The target is the probable chemoreceptor glutamine deamidase CheD, from Bacteria candidate phyla.

Target sequence: MRIGIGEIGALRNEGEILSSGIGSCVLVVLYDSNTKVGGAAHILLPDERYSKSDRNENRFPKPAIINLLKEMERLGAEKTKIFARLIGGSSMFETDNHEPIGNKNVSSCRQVLTELGVPITGEDTGGTWGRSVNFNIETGKIKVTTYRIGIKEL

Starting minibinder sequence: SMDEYEQWYISAEEAAEAASEGDLEKFRKKLNSFSKNMTKEEKIKFVKKFIEGYNPSEEVKELLYEILNQ

Here is the predicted structure of the unmutated complex.
């Protein structure tokens, strides 16, 4: 299953979730190891103030994470067992006085997860490079690939 | 303005996704669309940072260099 910008998806027992070309976006990865239910949300913007369009609420952390949790619960995940990992939020294209959107994306995802009671157990965020993700549902392991740093496992 | 920055940002992230997936036609379209309003200096900086950040294929690099000749 491939998860693009502003998309969510979840799987149970087996399969992989793939996402590529992650720059300042954040991939939020949720997992319940007891039920082997895992999912991801590809966050583009920190909140609804950054877009006048209502076309896709899953571009923003809060609605995307809530919708992903609902989908995981439909697949049999137990909310109290779900934990999160965050990947992305790089700052490659800084051009002005504003805080980089990647930093804002990461901060917003952290805040929403805290509010929802979902613990964050790992991060691969920041820097100035692009990332690709392979999330294996059976094992719960995340392979993060970058050119400069190589392969990292979360 | 913030609206212009946000539209530029969205298009740049979508272009990076297309490039990483090997969708050269989608990448070309996104790249040409958001680069139209960039100065030559901004284009040079963008191309350099994109190559440094993603280490894209030679085909993607060729498309990046084309915007410098516009």
């Amino acid at each position: 299953m491939r998860i693009g910008i502003g998309e969510i998806g979840a799987l149970r027992n087996e399969g992989e979730i793939l996402s590529s070309g992650i720059g300042s976006c954040v991939l939020v990865v949720l997992y319940d190891s007891n039920t082997k239910v895992g999912g991801a949300a590809h966050i583009l913007l920190p909140d609804e103030r950054y877009s006048k369009s209502d076309r896709n609420e899953n571009r923003f952390p809060k609605p995307a994470i809530i919708n992903l949790l609902k989908e995981m619960e439909r697949l049999g995940a137990e909310k109290t067992k779900i934990f999160a990992r965050l990947i992305g939020g790089s700052s490659m294209f800084e051009t002005d006085n504003h805080e980089p959107i990647g930093n804002k994306n990461v901060s917003s995802c952290r805040q929403v997860l805290t509010e929802l009671g979902v613990p964050i157990t790992g991060e691969d965020t920041g820097g100035t490079w692009g990332r690709s993700v392979n999330f294996n549902i059976e094992t719960g392991k995340i392979k993060v690939t970058t050119y400069r740093i190589g392969i990292k496992e979360l | 303005s913030m609206d212009e920055y946000e539209q530029w940002y969205i298009s740049a992230e979508e272009a990076a996704e297309a490039a990483s997936e090997g969708d050269l036609e989608k990448f070309r379209k996104k790249l040409n669309s958001f680069s139209k309003n960039m100065t030559k200096e901004e284009k040079i900086k963008f191309v350099k940072k994109f190559i440094e950040g993603y280490n894209p294929s030679e085909e993607v690099k060729e498309l990046l260099y084309e915007i410098l000749n516009q």

All structures and binding outcomes described here were computed, not measured.

## Step 1: G53N

Predicted binding by the G53N variant fell far behind that of the starting sequence, which remained the working design. Binder Gly53, in helix 3, formed a backbone-to-backbone hydrogen bond with target Gly130. Asparagine kept it and added contacts with target Met92 and Thr128, while binder Tyr9 lost its hydrogen bond to target Asn105. The contacts hardly explained so large a drop; a side chain may fit poorly where the backbones meet.

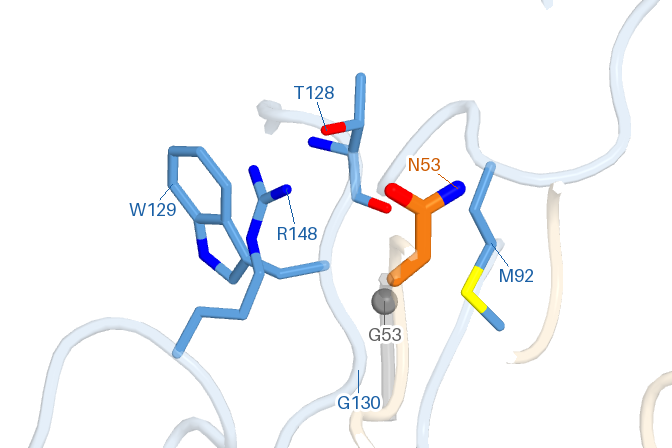
G53N near target Met92, Thr128 and Gly130, with the old side chain gray, the new one orange and target residues blue. The close-ups each come from a single predicted structure, whose polar contacts are dashed; the description keeps to bonds found in a majority of the models.

## Step 2: Y9D and E17N

With Y9D and E17N, both in helix 1, the interface was predicted to bind about as before, and neither mutation was kept. Binder Tyr9 had lain against target Ser24, Leu44, Leu45 and Ile101. Aspartate retained only Ser24 of these, but reached target Phe93 and hydrogen-bonded to the Met92 backbone. Binder Asn17 still touched target Ile5, without the glutamate's hydrogen bond to its backbone. Gains and losses may have cancelled.

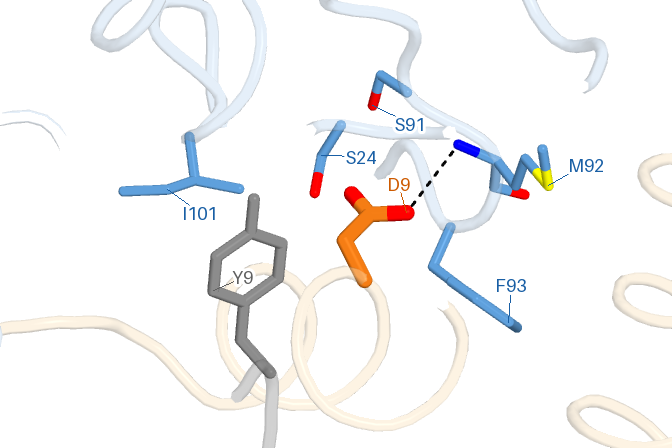
Y9D near target Ser24, Met92, Phe93 and Ile101, with the old binder overlaid on the new pose.

## Step 3: E6Y

E6Y gave tighter predicted binding and entered the working design. Binder Glu6, in helix 1, had contacted only target Tyr50. Tyrosine kept that contact, rested against target Ile101 and hydrogen-bonded to Lys104. Its ring probably suited these largely nonpolar neighbours better than a carboxylate, while still offering a polar tip.

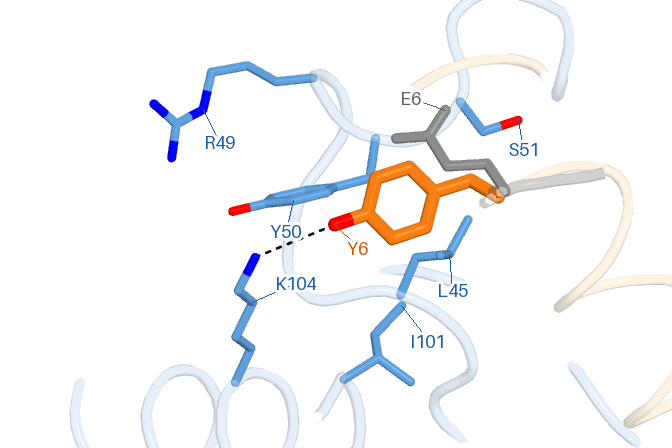
E6Y beside target Tyr50, Ile101 and Lys104.

## Step 4: Y9D and N55G

Together, Y9D and N55G raised the computed affinity, and both were carried forward. Binder Asp9 gave up the tyrosine's hydrogen bonds to target Leu44 and Asn105 and sat against Phe93 and Ile101. Binder Gly55, in a loop, lost most of the asparagine's contact with target Tyr147. Meanwhile, binder Tyr6 reached target Thr95 and hydrogen-bonded to the Glu99 backbone. That adjustment may have outweighed the losses, but neither mutation could be credited alone.

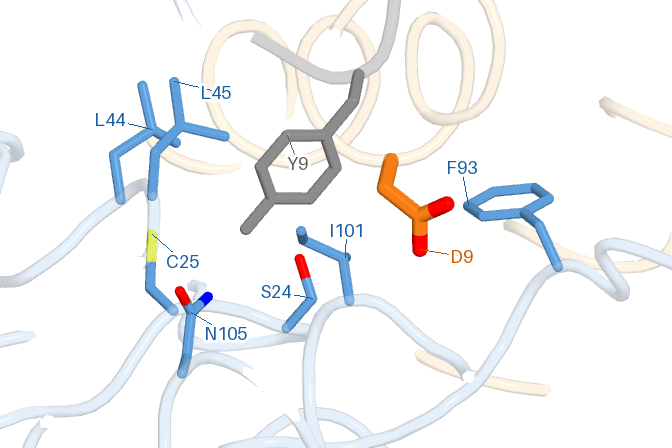
Y9D among target Leu44, Phe93, Ile101 and Asn105.

## Step 5: E17D and Y54F

E17D with Y54F improved modelled engagement of the target, and the pair joined the working design. Binder Asp17 preserved the hydrogen bond to the target Ile5 backbone, adding contact with Gly4 and both a salt bridge and a hydrogen bond with Arg2. In helix 3, binder Phe54 lost the tyrosine's hydrogen bonds to the target Gly21 and Gly23 backbones, but its ring stayed against those glycines, Met92 and Gly130. The hydroxyl thus appeared dispensable here, although either mutation could have supplied the gain.

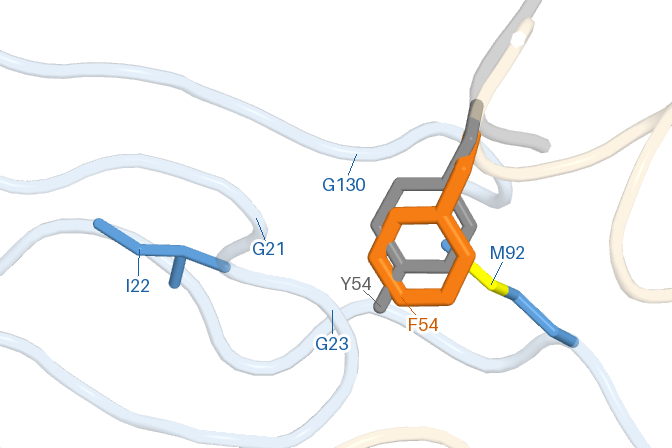
Y54F beside target Gly21, Gly23, Met92 and Gly130.

## Step 6: Y6D

The predicted effect of Y6D on binding was negative, so tyrosine stayed. Binder Tyr6 had spanned target Tyr50, Thr95, Ile101 and Lys104 while bonding to the Glu99 backbone. Aspartate reached only target Ile101, hydrogen-bonding to its backbone. As in step 3, a broad aromatic side chain seemed to fill this site better than an acid.

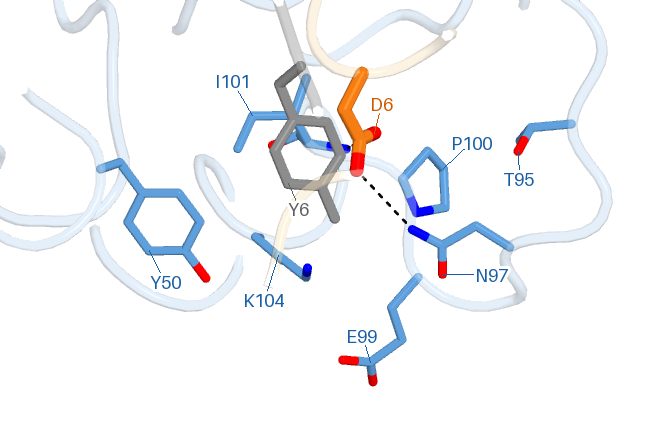
Y6D among target Tyr50, Thr95, Glu99, Ile101 and Lys104.

## Step 7: W8Y and A12G

Computed binding by the variant with W8Y and A12G trailed the working design by a wide margin, and both were dropped. Binder Trp8 and Ala12, a turn apart in helix 1, had each touched target Phe93. Binder Tyr8 kept that contact and added target Thr95, which binder Tyr6 lost, while binder Gly12 scarcely reached the phenyl ring. Removing the alanine methyl may have loosened both the packing and the helix, but the smaller ring at position 8 could also have mattered.

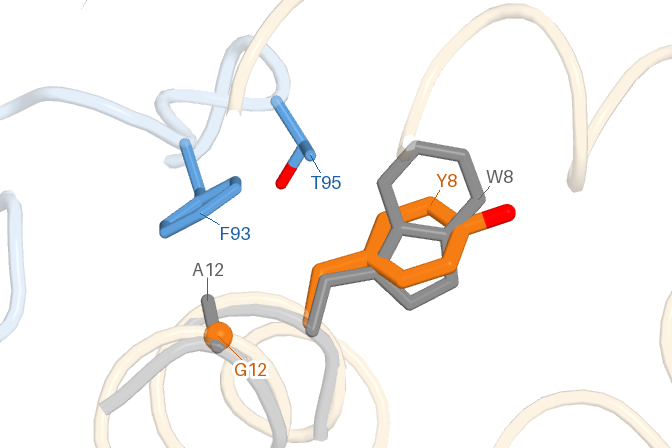
W8Y and A12G beside target Phe93 and Thr95.

## Step 8: G53Y and G55W

For the G53Y and G55W variant, the interface was expected to bind worse, and both glycines stayed. Binder Tyr53 kept the backbone bond to target Gly130 and spread over Ser91, Met92, Thr128 and Trp129. Binder Trp55 met target Tyr147 and Arg148, where glycine had offered almost nothing. These added contacts did not explain the decline, although binder Glu13 also lost its hydrogen bond to the target Cys25 backbone, perhaps because the bulk disturbed the fit.

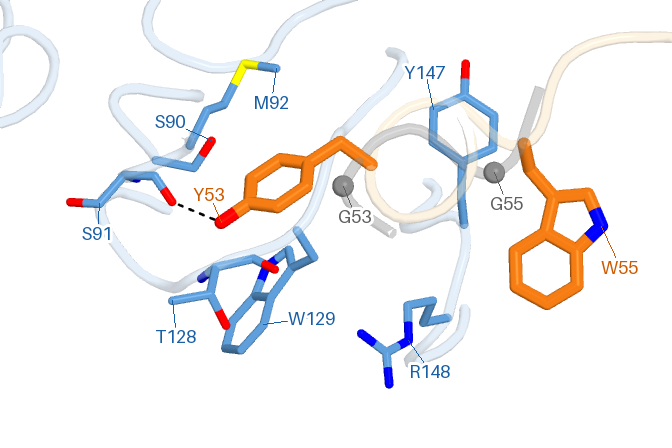
G53Y and G55W near target Met92, Thr128, Trp129, Tyr147 and Arg148.

## Step 9: A12T and E14D

Carrying A12T and E14D, the binder was predicted to hold the target much more loosely, and the pair was set aside. Binder Thr12 touched target Phe93 as alanine had, but binder Asp9 lost contact with that ring. Shortening binder Glu14 to aspartate removed its salt bridge with target Arg59. The missing charge pair, a branched threonine poorly suited to the helix, or both could have been responsible.

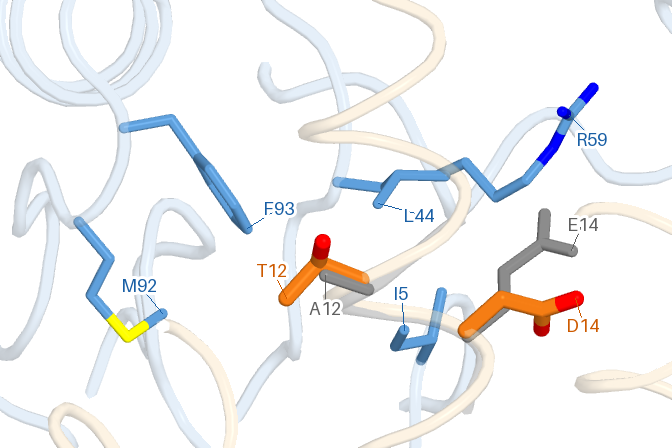
A12T and E14D with target Ile5, Arg59 and Phe93.

## Step 10: A12W and G53M

A12W with G53M sharply reduced the modelled affinity, leaving the working design unchanged. Binder Trp12 added target Met92 to the existing Phe93 contact, and binder Met53 lay against target Met92 and Trp129 with the Gly130 bond intact. Elsewhere, binder Phe46 lost target Phe93, and binder Glu13 lost its bond to target Cys25. Large side chains converging on target Met92 may have crowded the interface.

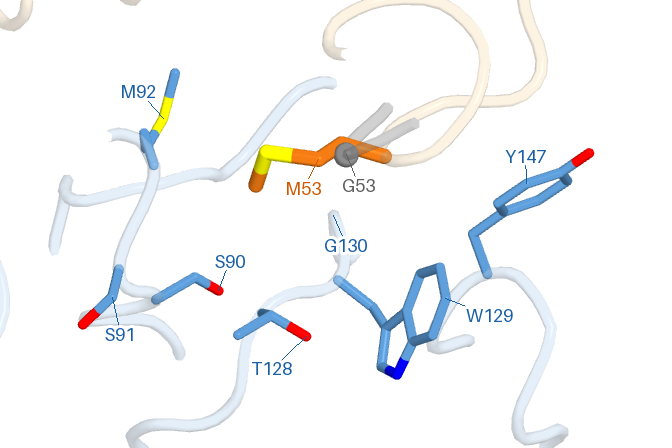
G53M near target Met92, Trp129 and Gly130.

## Step 11: K49G

K49G weakened predicted engagement of the target and was not adopted. Binder Lys49, in helix 3, had leaned against target Phe93, a contact that glycine all but erased. A new hydrogen bond from the binder Glu52 backbone to target Trp129 did not compensate. The lysine's hydrocarbon stem probably helped cover the phenyl ring, and glycine may also have destabilised the helix.

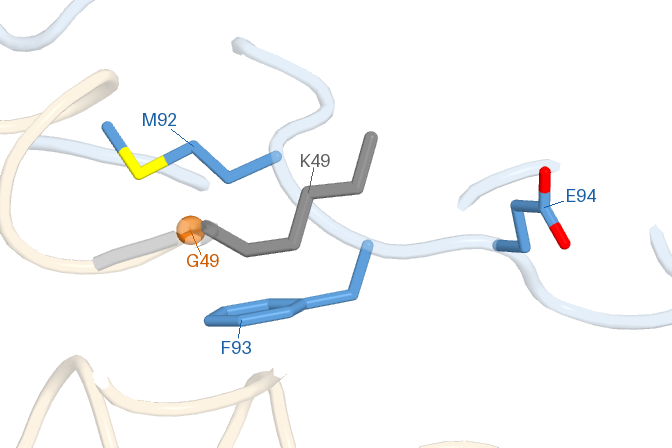
K49G beside target Met92, Phe93 and Glu94.

## Step 12: I10V and F46W

The computed effect of I10V and F46W on binding was roughly neutral, and neither was retained. Binder Val10 touched target Leu45 as isoleucine had, and binder Trp46 took over the phenylalanine's contact with target Phe93. Binder Asp3 also gained a salt bridge with target Lys52. Both positions seemed to tolerate a similar hydrophobic residue, though opposing effects could not be excluded.

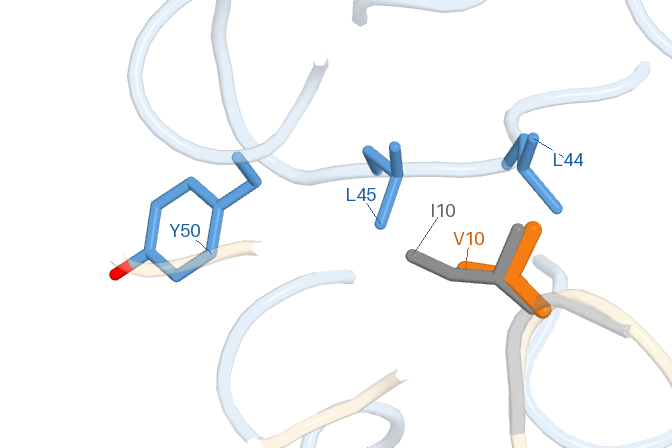
I10V near target Leu44, Leu45 and Tyr50.

## Step 13: E13V

Predicted binding by the E13V variant fell short of the working design, which kept its glutamate. Binder Glu13, in helix 1, had hydrogen-bonded to the backbone of target Gly23, Ser24 and Cys25. Valine touched target Ile5, Gly23 and Cys25 but made none of those bonds. This loop appeared to need an acceptor for its backbone amides, which a nonpolar side chain cannot provide.

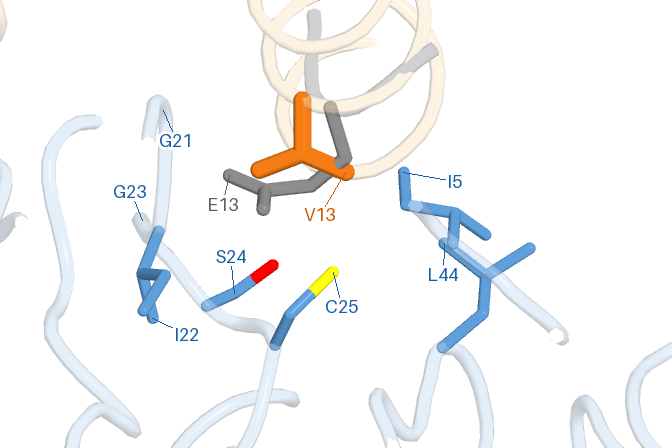
E13V beside target Ile5, Gly23, Ser24 and Cys25.

## Step 14: Y6I and F54L

With Y6I and F54L, the modelled interface bound far worse, and both aromatic residues stayed. Of the tyrosine's partners, binder Ile6 kept only target Tyr50. Binder Leu54 held on to target Gly21 and Met92 but lost Gly23 and Gly130. Each aliphatic replacement apparently covered less of the target than the ring had, though their shares of the loss were not separable.

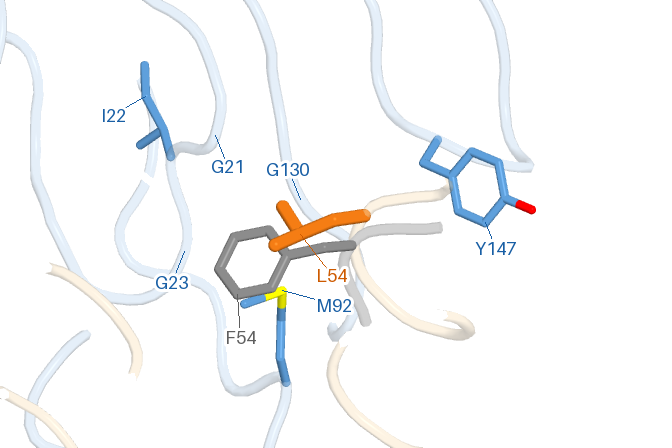
F54L among target Gly21, Gly23, Met92 and Gly130.

## Step 15: E13D and F54I

E13D and F54I gave looser predicted binding and were discarded. Binder Asp13 preserved the glutamate's hydrogen bonds to the target backbone and added a bond to the target Ser24 side chain. Binder Ile54, like leucine before it, lost target Gly23 and Gly130. The contacts pointed toward the missing ring, but a cost from the shorter acid remained possible.

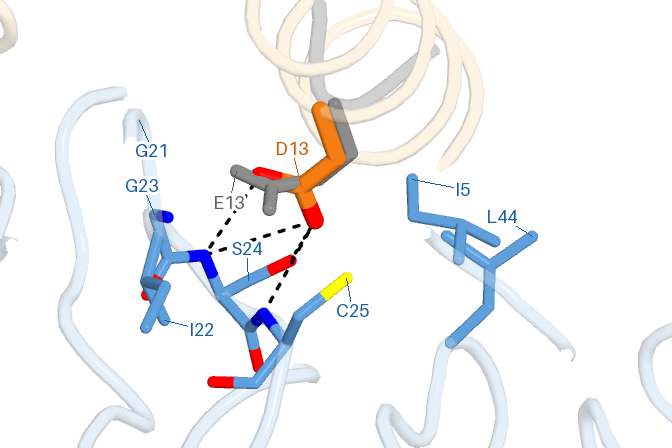
E13D beside target Gly23, Ser24, Cys25 and Leu44.

## Step 16: A12R and E52K

A12R with E52K greatly lowered the expected affinity, and neither was carried forward. Binder Arg12 still touched target Phe93, but binder Asp9 lost that contact and binder Tyr6 lost target Thr95. Binder residue 52 only grazed target Trp129, Tyr147 and Arg148, whether glutamate or lysine. Crowding at position 12 and a like charge near target Arg148 were both plausible causes, and the contacts did not distinguish them.

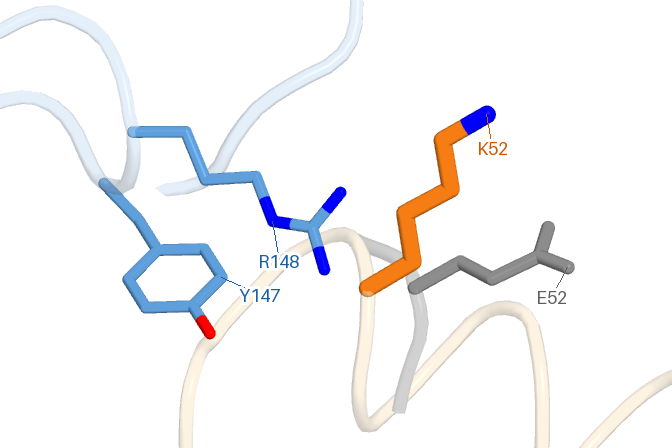
E52K near target Tyr147 and Arg148.

## The final design

The best design emerged at step 5 and carried E6Y, Y9D, E17D, Y54F and N55G. It was predicted to bind far better than the starting sequence, and its interface was modelled with confidence.

Final sequence: SMDEYYQWDISAEEAADAASEGDLEKFRKKLNSFSKNMTKEEKIKFVKKFIEGFGPSEEVKELLYEILNQ

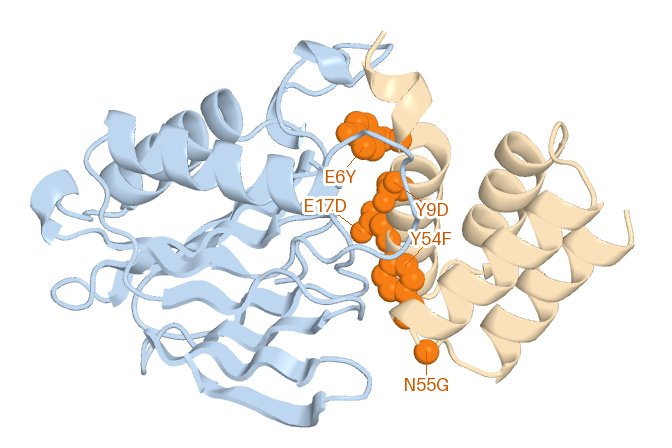
The final complex, with the target pale blue, the binder pale orange and side chains that differ from the start as orange spheres.

## What CheD wants from a binder

Along binder helix 1, the predictions favored tyrosine at position 6, spanning target Tyr50, Thr95, Ile101 and Lys104, and glutamate at position 13, bonding to the target backbone from Gly23 to Cys25. Single mutations supported both choices. Binder Glu14 and Asp17, paired with target Arg59 and Arg2 respectively, had support only from combined mutations, as did binder Asp9 and Gly55.

Around target Phe93, the favored arrangement was binder Trp8, Asp9, Ala12, Phe46 and Lys49. Every replacement of binder Ala12, smaller or larger, came with a large predicted loss, though always beside another mutation. Conservative hydrophobic changes at binder positions 10 and 46 were tolerated together.

At the end of binder helix 3, the predictions favored Gly53 for its close backbone approach to target Gly130, and an aromatic ring at position 54 against target Gly21, Gly23 and Met92. They argued against a side chain at binder position 53, an acid at 6, valine at 13, glycine at 49 and, less directly, aliphatic residues at 54.